# Mutational analysis of a minibinder against a bacterial STAS domain-containing protein

The target was a bacterial STAS domain-containing protein.

Target sequence: MEINTINGENYVVFQIIGNFDQHGAMYLRNVLINEYLIGETVPAEMPHVIFDFTQIDSISSSGIGLLASLQRTFNKSNKLLSLAKIPHSLQQILKVANLIGVFTIYKNIEEAVADKRPEN

Starting minibinder sequence: SSSESEDELFDKALEAAKDIVKLYKEIKEKEEKGEKTEEIEKLKKKLKEKLKEHAQLMKQIVQQEAQQQ

Predicted complex (target, then binder):
């Protein structure tokens, strides 16, 4: 799994590329902790975080588990996390697992960036 | 008043969600391979039970979060 980072004015996009399996989940967690200080809390200066799934090939239960854990961490820190460009297969998994309402989901990055929810 | 902490409830809900994902994927794989309906129906029954468990845990979590706001 590869991760590309795109920084905007009030947002950051993490592009998830390839297989979001157990190894990919461990890799993403390490990147977020070590490079962005996203662990049990989210830094106060962290802007709107958007995960872009345009180039995702597959996702496992480990990948879903990490996404749900991150959403909880962001909620507890009053920071905004969104998913964008999720493929139909991921949409179905979230619906089946009754997790579709846990996440904020956009069709594209433009719509995610337009969301001006207060960070405080 | 809950007998479990919010963290414990969330951890249980997360594990249930991961189990649901595994069961769903297994059912879909077996359906595509044309496996026997009896095996698929057993897995669907397990999935329904896990969905009920997950829904109950999520309801408790939402109730606790609403009380803390």
């Amino acid at each position: 799994m590869e991760i590309n980072t795109i920084n905007g004015e009030n947002y950051v996009v993490f592009q998830i590329i390839g297989n979001f399996d157990q190894h990919g989940a461990m890799y993403l967690r390490n990147v977020l902790i070590n490079e962005y200080l996203i662990g049990e809390t989210v830094p106060a200066e962290m802007p709107h975080v958007i995960f872009d799934f345009t180039q995702i090939d597959s996702i496992s239960s480990s990948g879903i588990g990490l996404l749900a854990s991150l959403q909880r961490t962001f909620n507890k820190s009053n920071k905004l996390l969104s998913l964008a460009k999720i493929p139909h297969s991921l949409q179905q998994i979230l619906k089946v697992a009754n997790l579709i309402g846990v996440f904020t989901i956009y069709k594209n990055i433009e719509e995610a960036v337009a969301d001006k929810r207060p960070e405080n | 008043s809950s007998s479990e902490s919010e963290d414990e409830l969330f951890d249980k809900a997360l594990e249930a969600a991961k189990d649901i994902v595994k069961l769903y994927k297994e059912i879909k794989e077996k359906e595509e391979k044309g496996e026997k309906t009896e095996e698929i129906e057993k897995l669907k029954k397990k999935l329904k039970e896990k969905l009920k468990e997950h829904a109950q845990l999520m309801k408790q979590i939402v109730q606790q979060e609403a009380q803390q706001q």

All structures and binding outcomes described here were predicted by computation, and none was measured in an experiment.

(1) The mutant D7→Q/A17→M/I20→L/A55→D was predicted to bind far worse than the starting design, which remained the baseline. In the binder's first helix, D7 had formed salt bridges with target R72 and K76, A17 had rested on target L99, and I20 on target V96 and A97. A55, in the second helix, had only grazed target N98. The mutant could not be placed reliably, so lost charge pairing and crowding of a hydrophobic patch were only possible explanations.

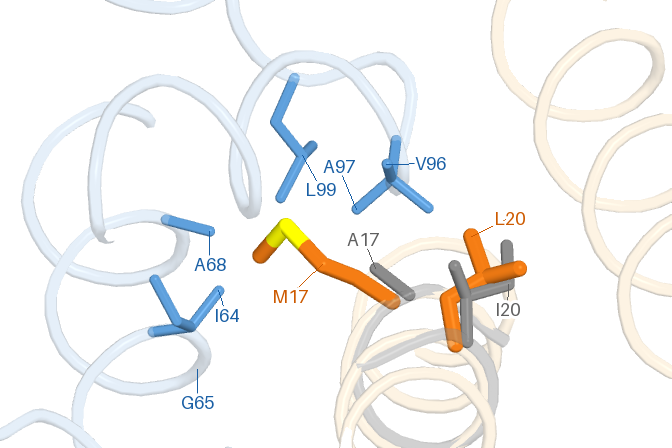
A17→M/I20→L overlaid on the baseline pose near target V96, A97 and L99, with old side chains in gray, new ones in orange and target residues in blue. Throughout, dashed lines are the polar contacts of just the one model drawn; the text follows the consensus of the predictions, so the two can differ.

(2) Computed binding went up with F10→Y/K22→D, and this mutant became the baseline. Binder F10 had lain against target A68, S69 and R72, whereas tyrosine kept only R72. At binder position 22, packing against target S61 gave way to a hydrogen bond with it. A short carboxylate suits a serine hydroxyl and may have supplied the gain, but neither mutation was tested alone.

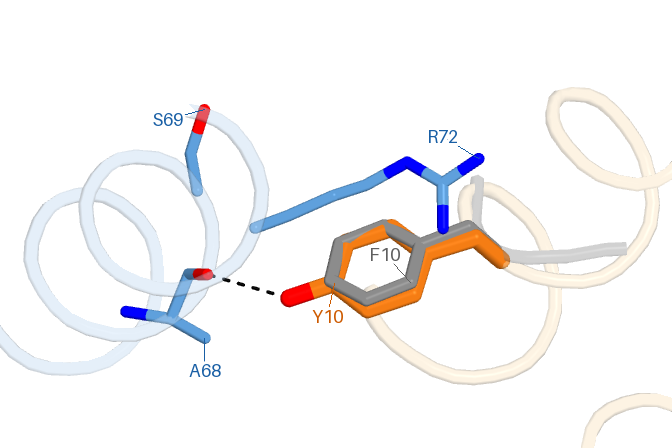
F10→Y beside target A68, S69 and R72.

(3) With V21→F/K25→Y, computed binding fell sharply, and the pair was discarded. Binder V21 had nestled among target S61, I64 and I93, while K25 had hydrogen-bonded to the backbone of target I59, in a loop. No dependable pose emerged; two aromatic rings one helical turn apart may have been too bulky for this site.

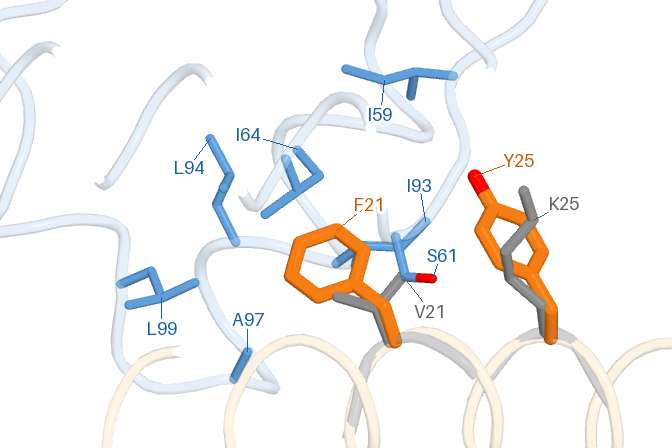
V21→F/K25→Y with target I59, S61, I64 and I93.

(4) E6→I/L14→V/D22→E/H54→V was predicted to bind worse and was not kept. Binder V14 still met target G65, and E22 retained the hydrogen bond to target S61 while also packing against it. However, position 6 lost its faint contact with target R72, and V54 only brushed target N98, against which histidine had packed. These thinner contacts may have accounted for the decline.

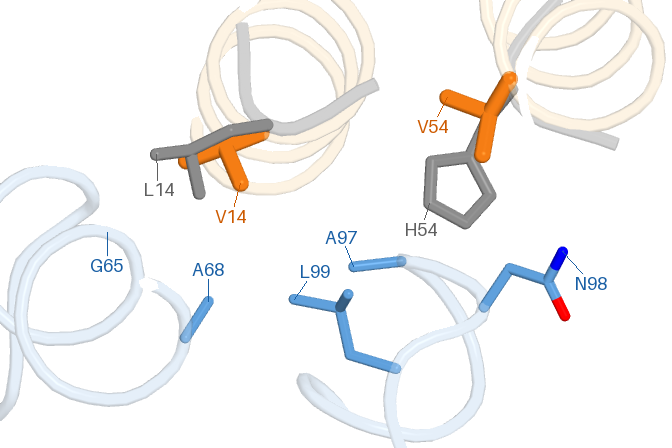
L14→V/H54→V near target G65, A68 and N98.

(5) Y10→W/V21→F lowered computed binding, leaving the baseline in place. Binder W10 kept target R72 and reached V102, while F21 added target I59 and S60 to the partners valine had held. The broader contacts did not explain the loss, although they showed that phenylalanine at position 21 did not by itself rule out a bound pose.

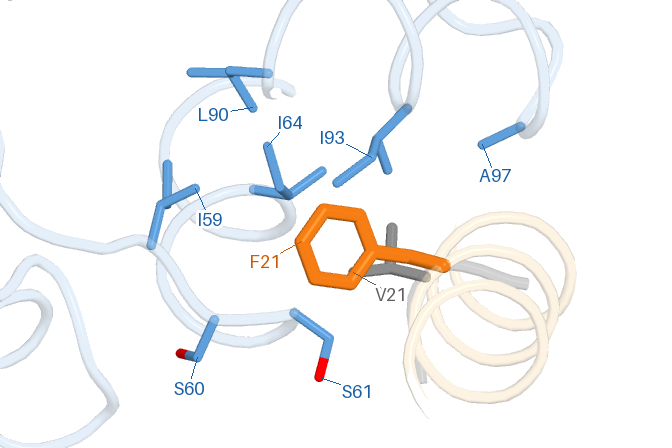
V21→F among target I59, S60, S61, I64 and I93.

(6) The I20→Y/V21→E mutant was predicted to bind much worse and was dropped. The original binder residues had covered a largely nonpolar surface, I20 on target V96 and A97, and V21 on target S61, I64 and I93. The mutant's position on the target was uncertain. Burying a carboxylate beside isoleucines was a plausible cost, as was the bulk of tyrosine.

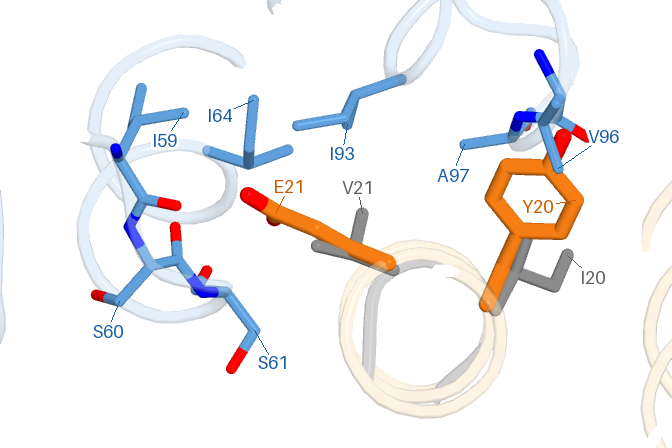
I20→Y/V21→E overlaid on the baseline pose near target S61, I64, I93, V96 and A97.

(7) L51→Q raised computed binding by a large margin and was carried forward. Leucine at this second-helix position had scarcely reached target V96, whereas glutamine hydrogen-bonded to that residue's backbone. The gain belonged to this mutation alone, and probably arose because the amide supplied a directional bond to the main chain that a hydrocarbon side chain cannot make.

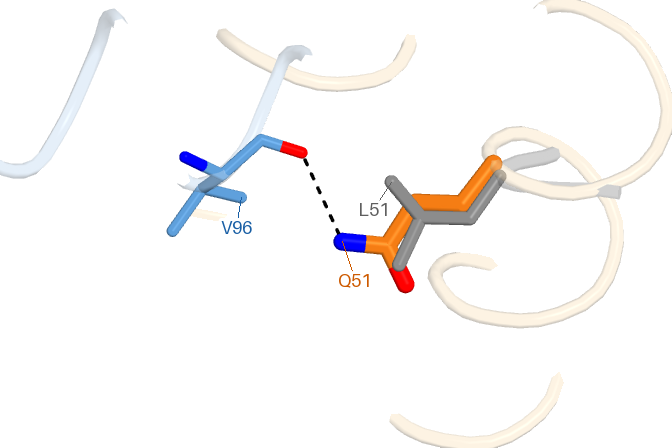
L51→Q next to target V96.

(8) For D7→Y/Y10→A/K18→Q/K25→E, computed binding went down steeply, and the baseline stood. Binder Y7 gave up the salt bridges to target R72 and K76 and merely skimmed K76. Binder E25 lost the bond to the target I59 backbone and only grazed I93. A10 still touched target R72, and Q18 kept target S61 and G65 while adding a bond to the S61 backbone. The lost interactions may have outweighed that addition.

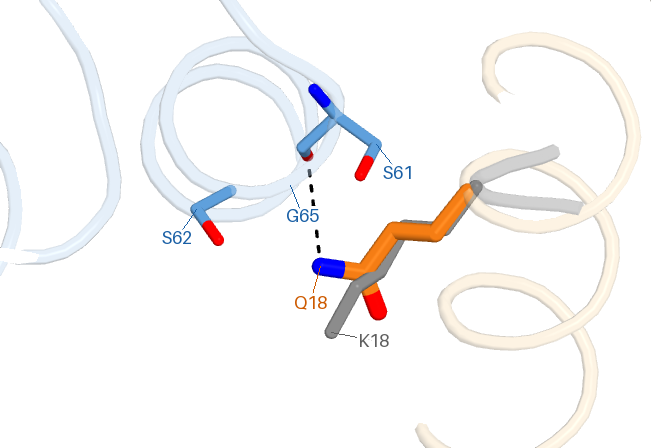
K18→Q with target S61, S62 and G65.

(9) Y10→R/L14→F/K18→R/Y24→F was predicted to bind far worse and was set aside. Binder R10 no longer held target R72, possibly because like charges repel, and R18 kept target S61 but lost G65. The phenylalanines widened their contacts, F14 adding target A68 and F24 adding target Q92, but the effect of each mutation could not be separated.

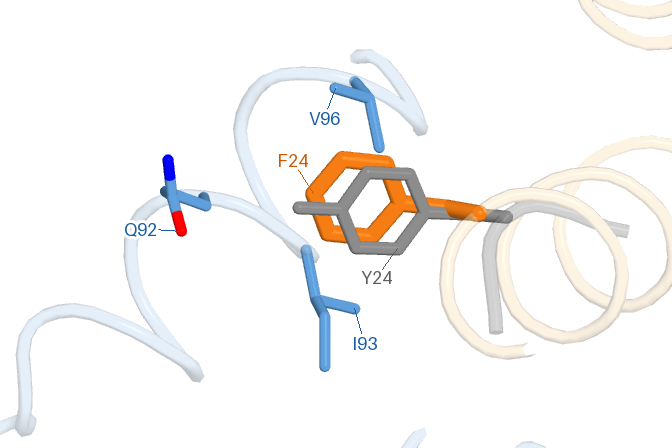
Y24→F against target Q92, I93 and V96.

(10) E6→A left computed binding essentially unchanged and was not adopted. Glutamate and alanine both made only glancing contact with target R72, which suggested that the charge at this peripheral binder position contributed little.

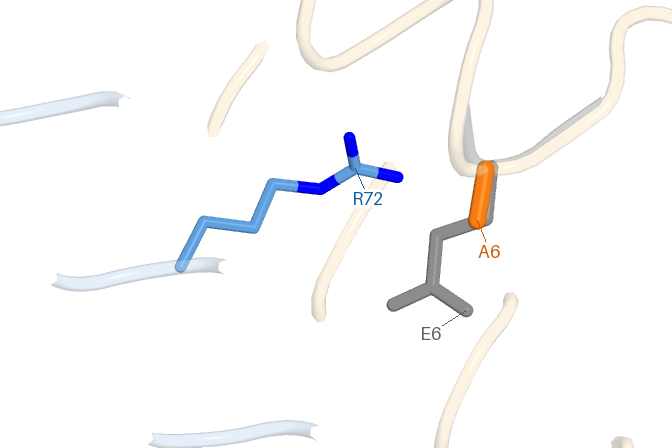
E6→A near target R72.

(11) With Y24→L, computed binding dropped greatly, so the baseline kept its tyrosine. The binder's aromatic ring had spanned target I93 and V96, while leucine reached only V96. In this background, the smaller side chain apparently left part of the hydrophobic helix face uncovered.

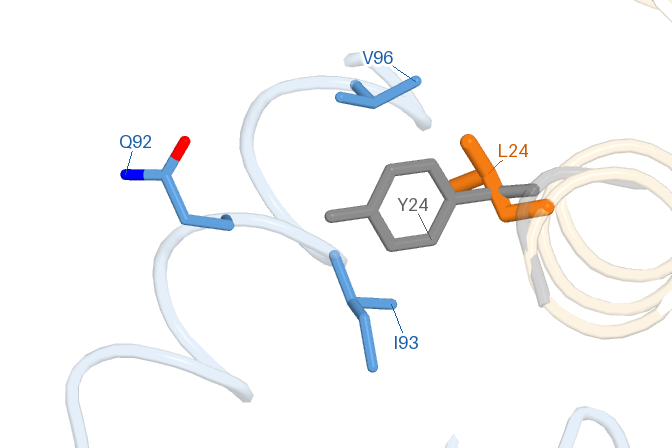
Y24→L beside target Q92, I93 and V96.

(12) The A17→E/K25→R mutant was predicted to bind much worse and was rejected. Binder E17 stayed against target L99 and gained a salt bridge with target R72, while R25 preserved the bond to the target I59 backbone. The contacts alone did not account for the result. One possibility was that stripping water from a carboxylate beside a leucine cost more than the salt bridge returned.

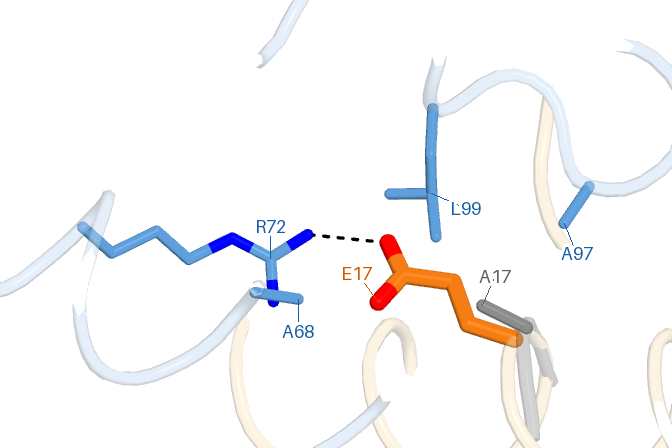
A17→E with target A68, R72, A97 and L99.

(13) E6→P/L14→V/Y24→L/H54→V was predicted to bind better and became the baseline. Binder P6 stayed at the fringe of target R72, V14 shifted from target G65 to A68, V54 packed against target N98, and L24 this time reached both target I93 and V96. Elsewhere, binder Y10 gained target A68, and Q51 gained packing on target V96 and a backbone hydrogen bond with N98. Binder V21 lost target I93, and K25 lost its bond to target I59. Three of these mutations had appeared in the less favorable mutants 4 and 11, so their effect seemed to depend on context, perhaps through a small change in how the helices sat.

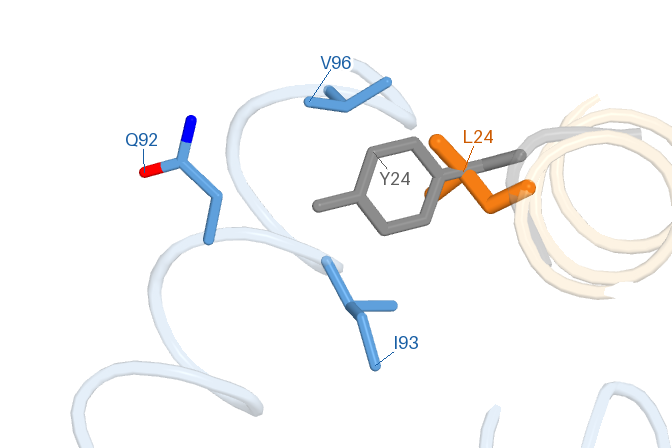
Y24→L facing target Q92, I93 and V96.

(14) Computed binding held about level with I20→V, and isoleucine was retained. The shorter binder side chain still covered target V96 and A97, and neighboring V21 regained target I93. Either β-branched residue appeared adequate for this patch.

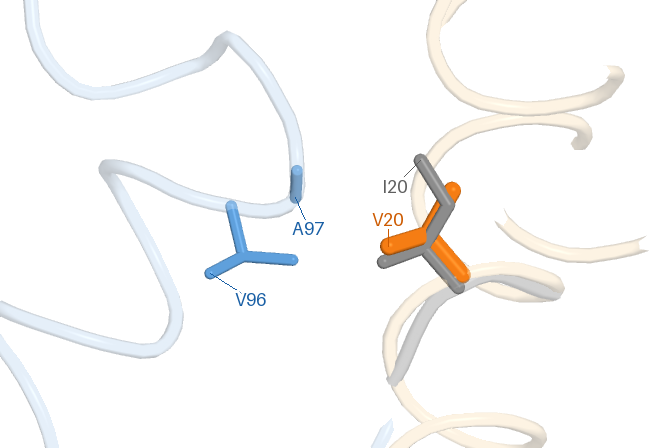
I20→V against target V96 and A97.

(15) K18→V/V21→M/D22→H/M58→G sent computed binding far down and was discarded. In the baseline, binder K18, V21 and D22 had converged on target S61, with D22 providing a hydrogen bond, while M58 had lightly touched target L99 and V102. No trustworthy pose was obtained. Disruption around target S61 could have been responsible, as could destabilization of the binder's second helix by glycine.

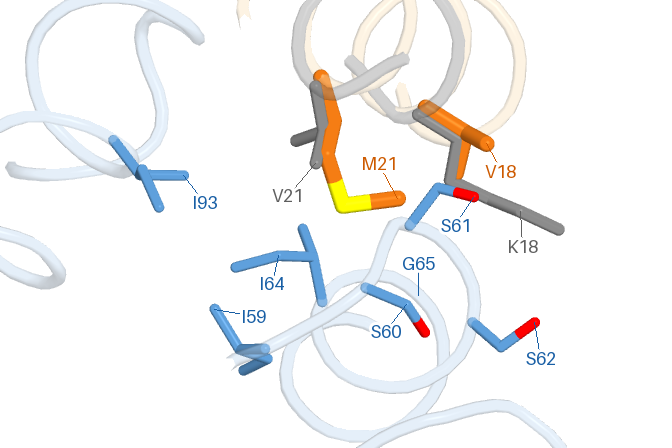
K18→V/V21→M overlaid on the baseline pose near target S61, I64, G65 and I93.

(16) Y10→R/V21→I/L47→I/E65→D was predicted to bind far worse, and the baseline was unchanged. Binder Y10 had packed against target A68 and R72 and bonded to the A68 backbone, and E65 had formed a salt bridge with target R72. Binder V21 had contacted target S61 and I64, and L47 target V96. The mutant's binding mode was unresolved, but an arginine facing target R72, together with a shorter acid at binder position 65, may have upset the charge pairing.

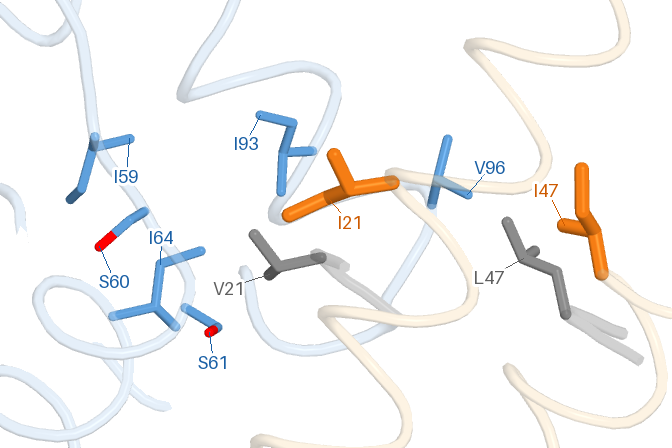
V21→I/L47→I with target S61, I64, I93 and V96.

(17) K18→E/I20→V made little difference to computed binding and was not carried forward. Binder E18 lay against target S61 and G65 as lysine had, and V20 kept target V96 and A97. Target I93 exchanged binder L24 for V21, and binder L47 lost target V96. Tolerance of the charge reversal suggested that position 18 contributed mainly through packing.

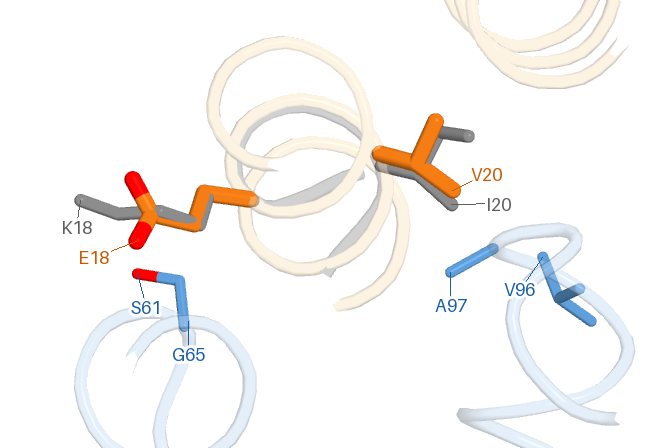
K18→E/I20→V near target S61, G65, V96 and A97.

(18) The I61→E mutant was predicted to bind about as well as the baseline, which was kept. A marginal contact from the binder's second helix to target R72 became a salt bridge, and binder P6 gained a backbone hydrogen bond with the same arginine. These may have added little because binder D7 and E65 already paired with that charge.

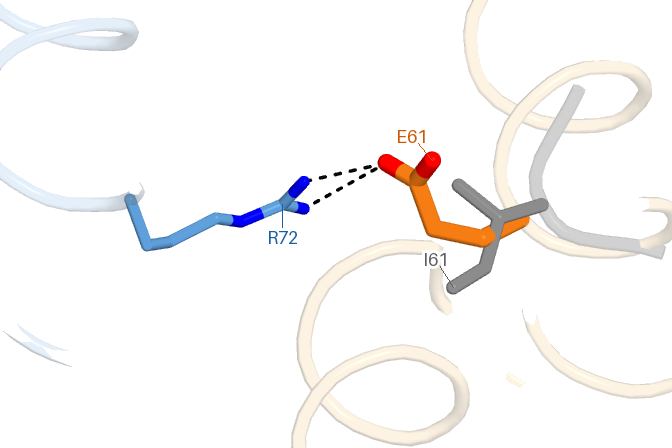
I61→E beside target R72.

The best design overall was mutant 13, which was predicted to bind far better than the starting design and had a confidently modelled interface. It carried E6→P/F10→Y/L14→V/K22→D/Y24→L/L51→Q/H54→V, accumulated from mutants 2, 7 and 13.

Final sequence: SSSESPDELYDKAVEAAKDIVDLLKEIKEKEEKGEKTEEIEKLKKKLKEKQKEVAQLMKQIVQQEAQQQ

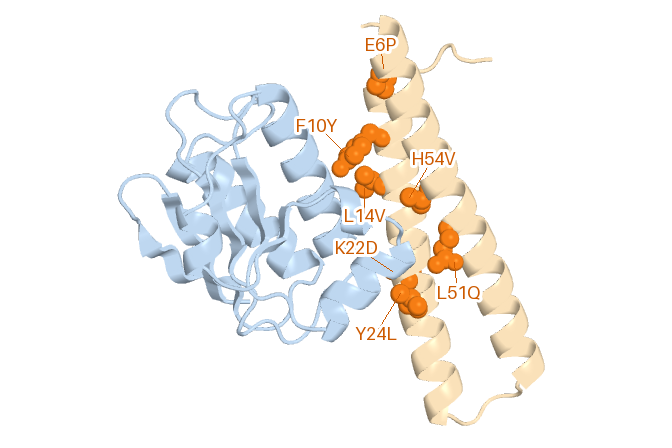
The final complex, with the target in pale blue, the binder in pale orange and side chains that differ from the start as orange spheres.

The predictions favored a binder that covered target I64, I93, V96, A97 and L99 with closely fitting nonpolar side chains: alanine at binder position 17, isoleucine or valine at 20, valine at 21, leucine at 47, and a hydrophobic residue at 24, where leucine served only alongside other mutations. Binder V14 and V54 extended the packing to target A68 and N98, likewise depending on context. Around this patch, the clearest single gain came from glutamine at binder position 51, bonded to the target V96 backbone. The favored design also placed binder D22 against target S61, Y10 against target A68 and R72, and the acids D7 and E65 against target R72, with D7 also reaching K76.

The predictions disfavored mutants with acids at binder positions 17 or 21, arginine at 10, a neutral residue at 7, or anything larger than valine at 21, although each of these was seen only in combination with other mutations. Binder positions 6, 18 and 61 tolerated some changes of charge. Added bulk or an extra salt bridge was not in itself enough to raise computed binding.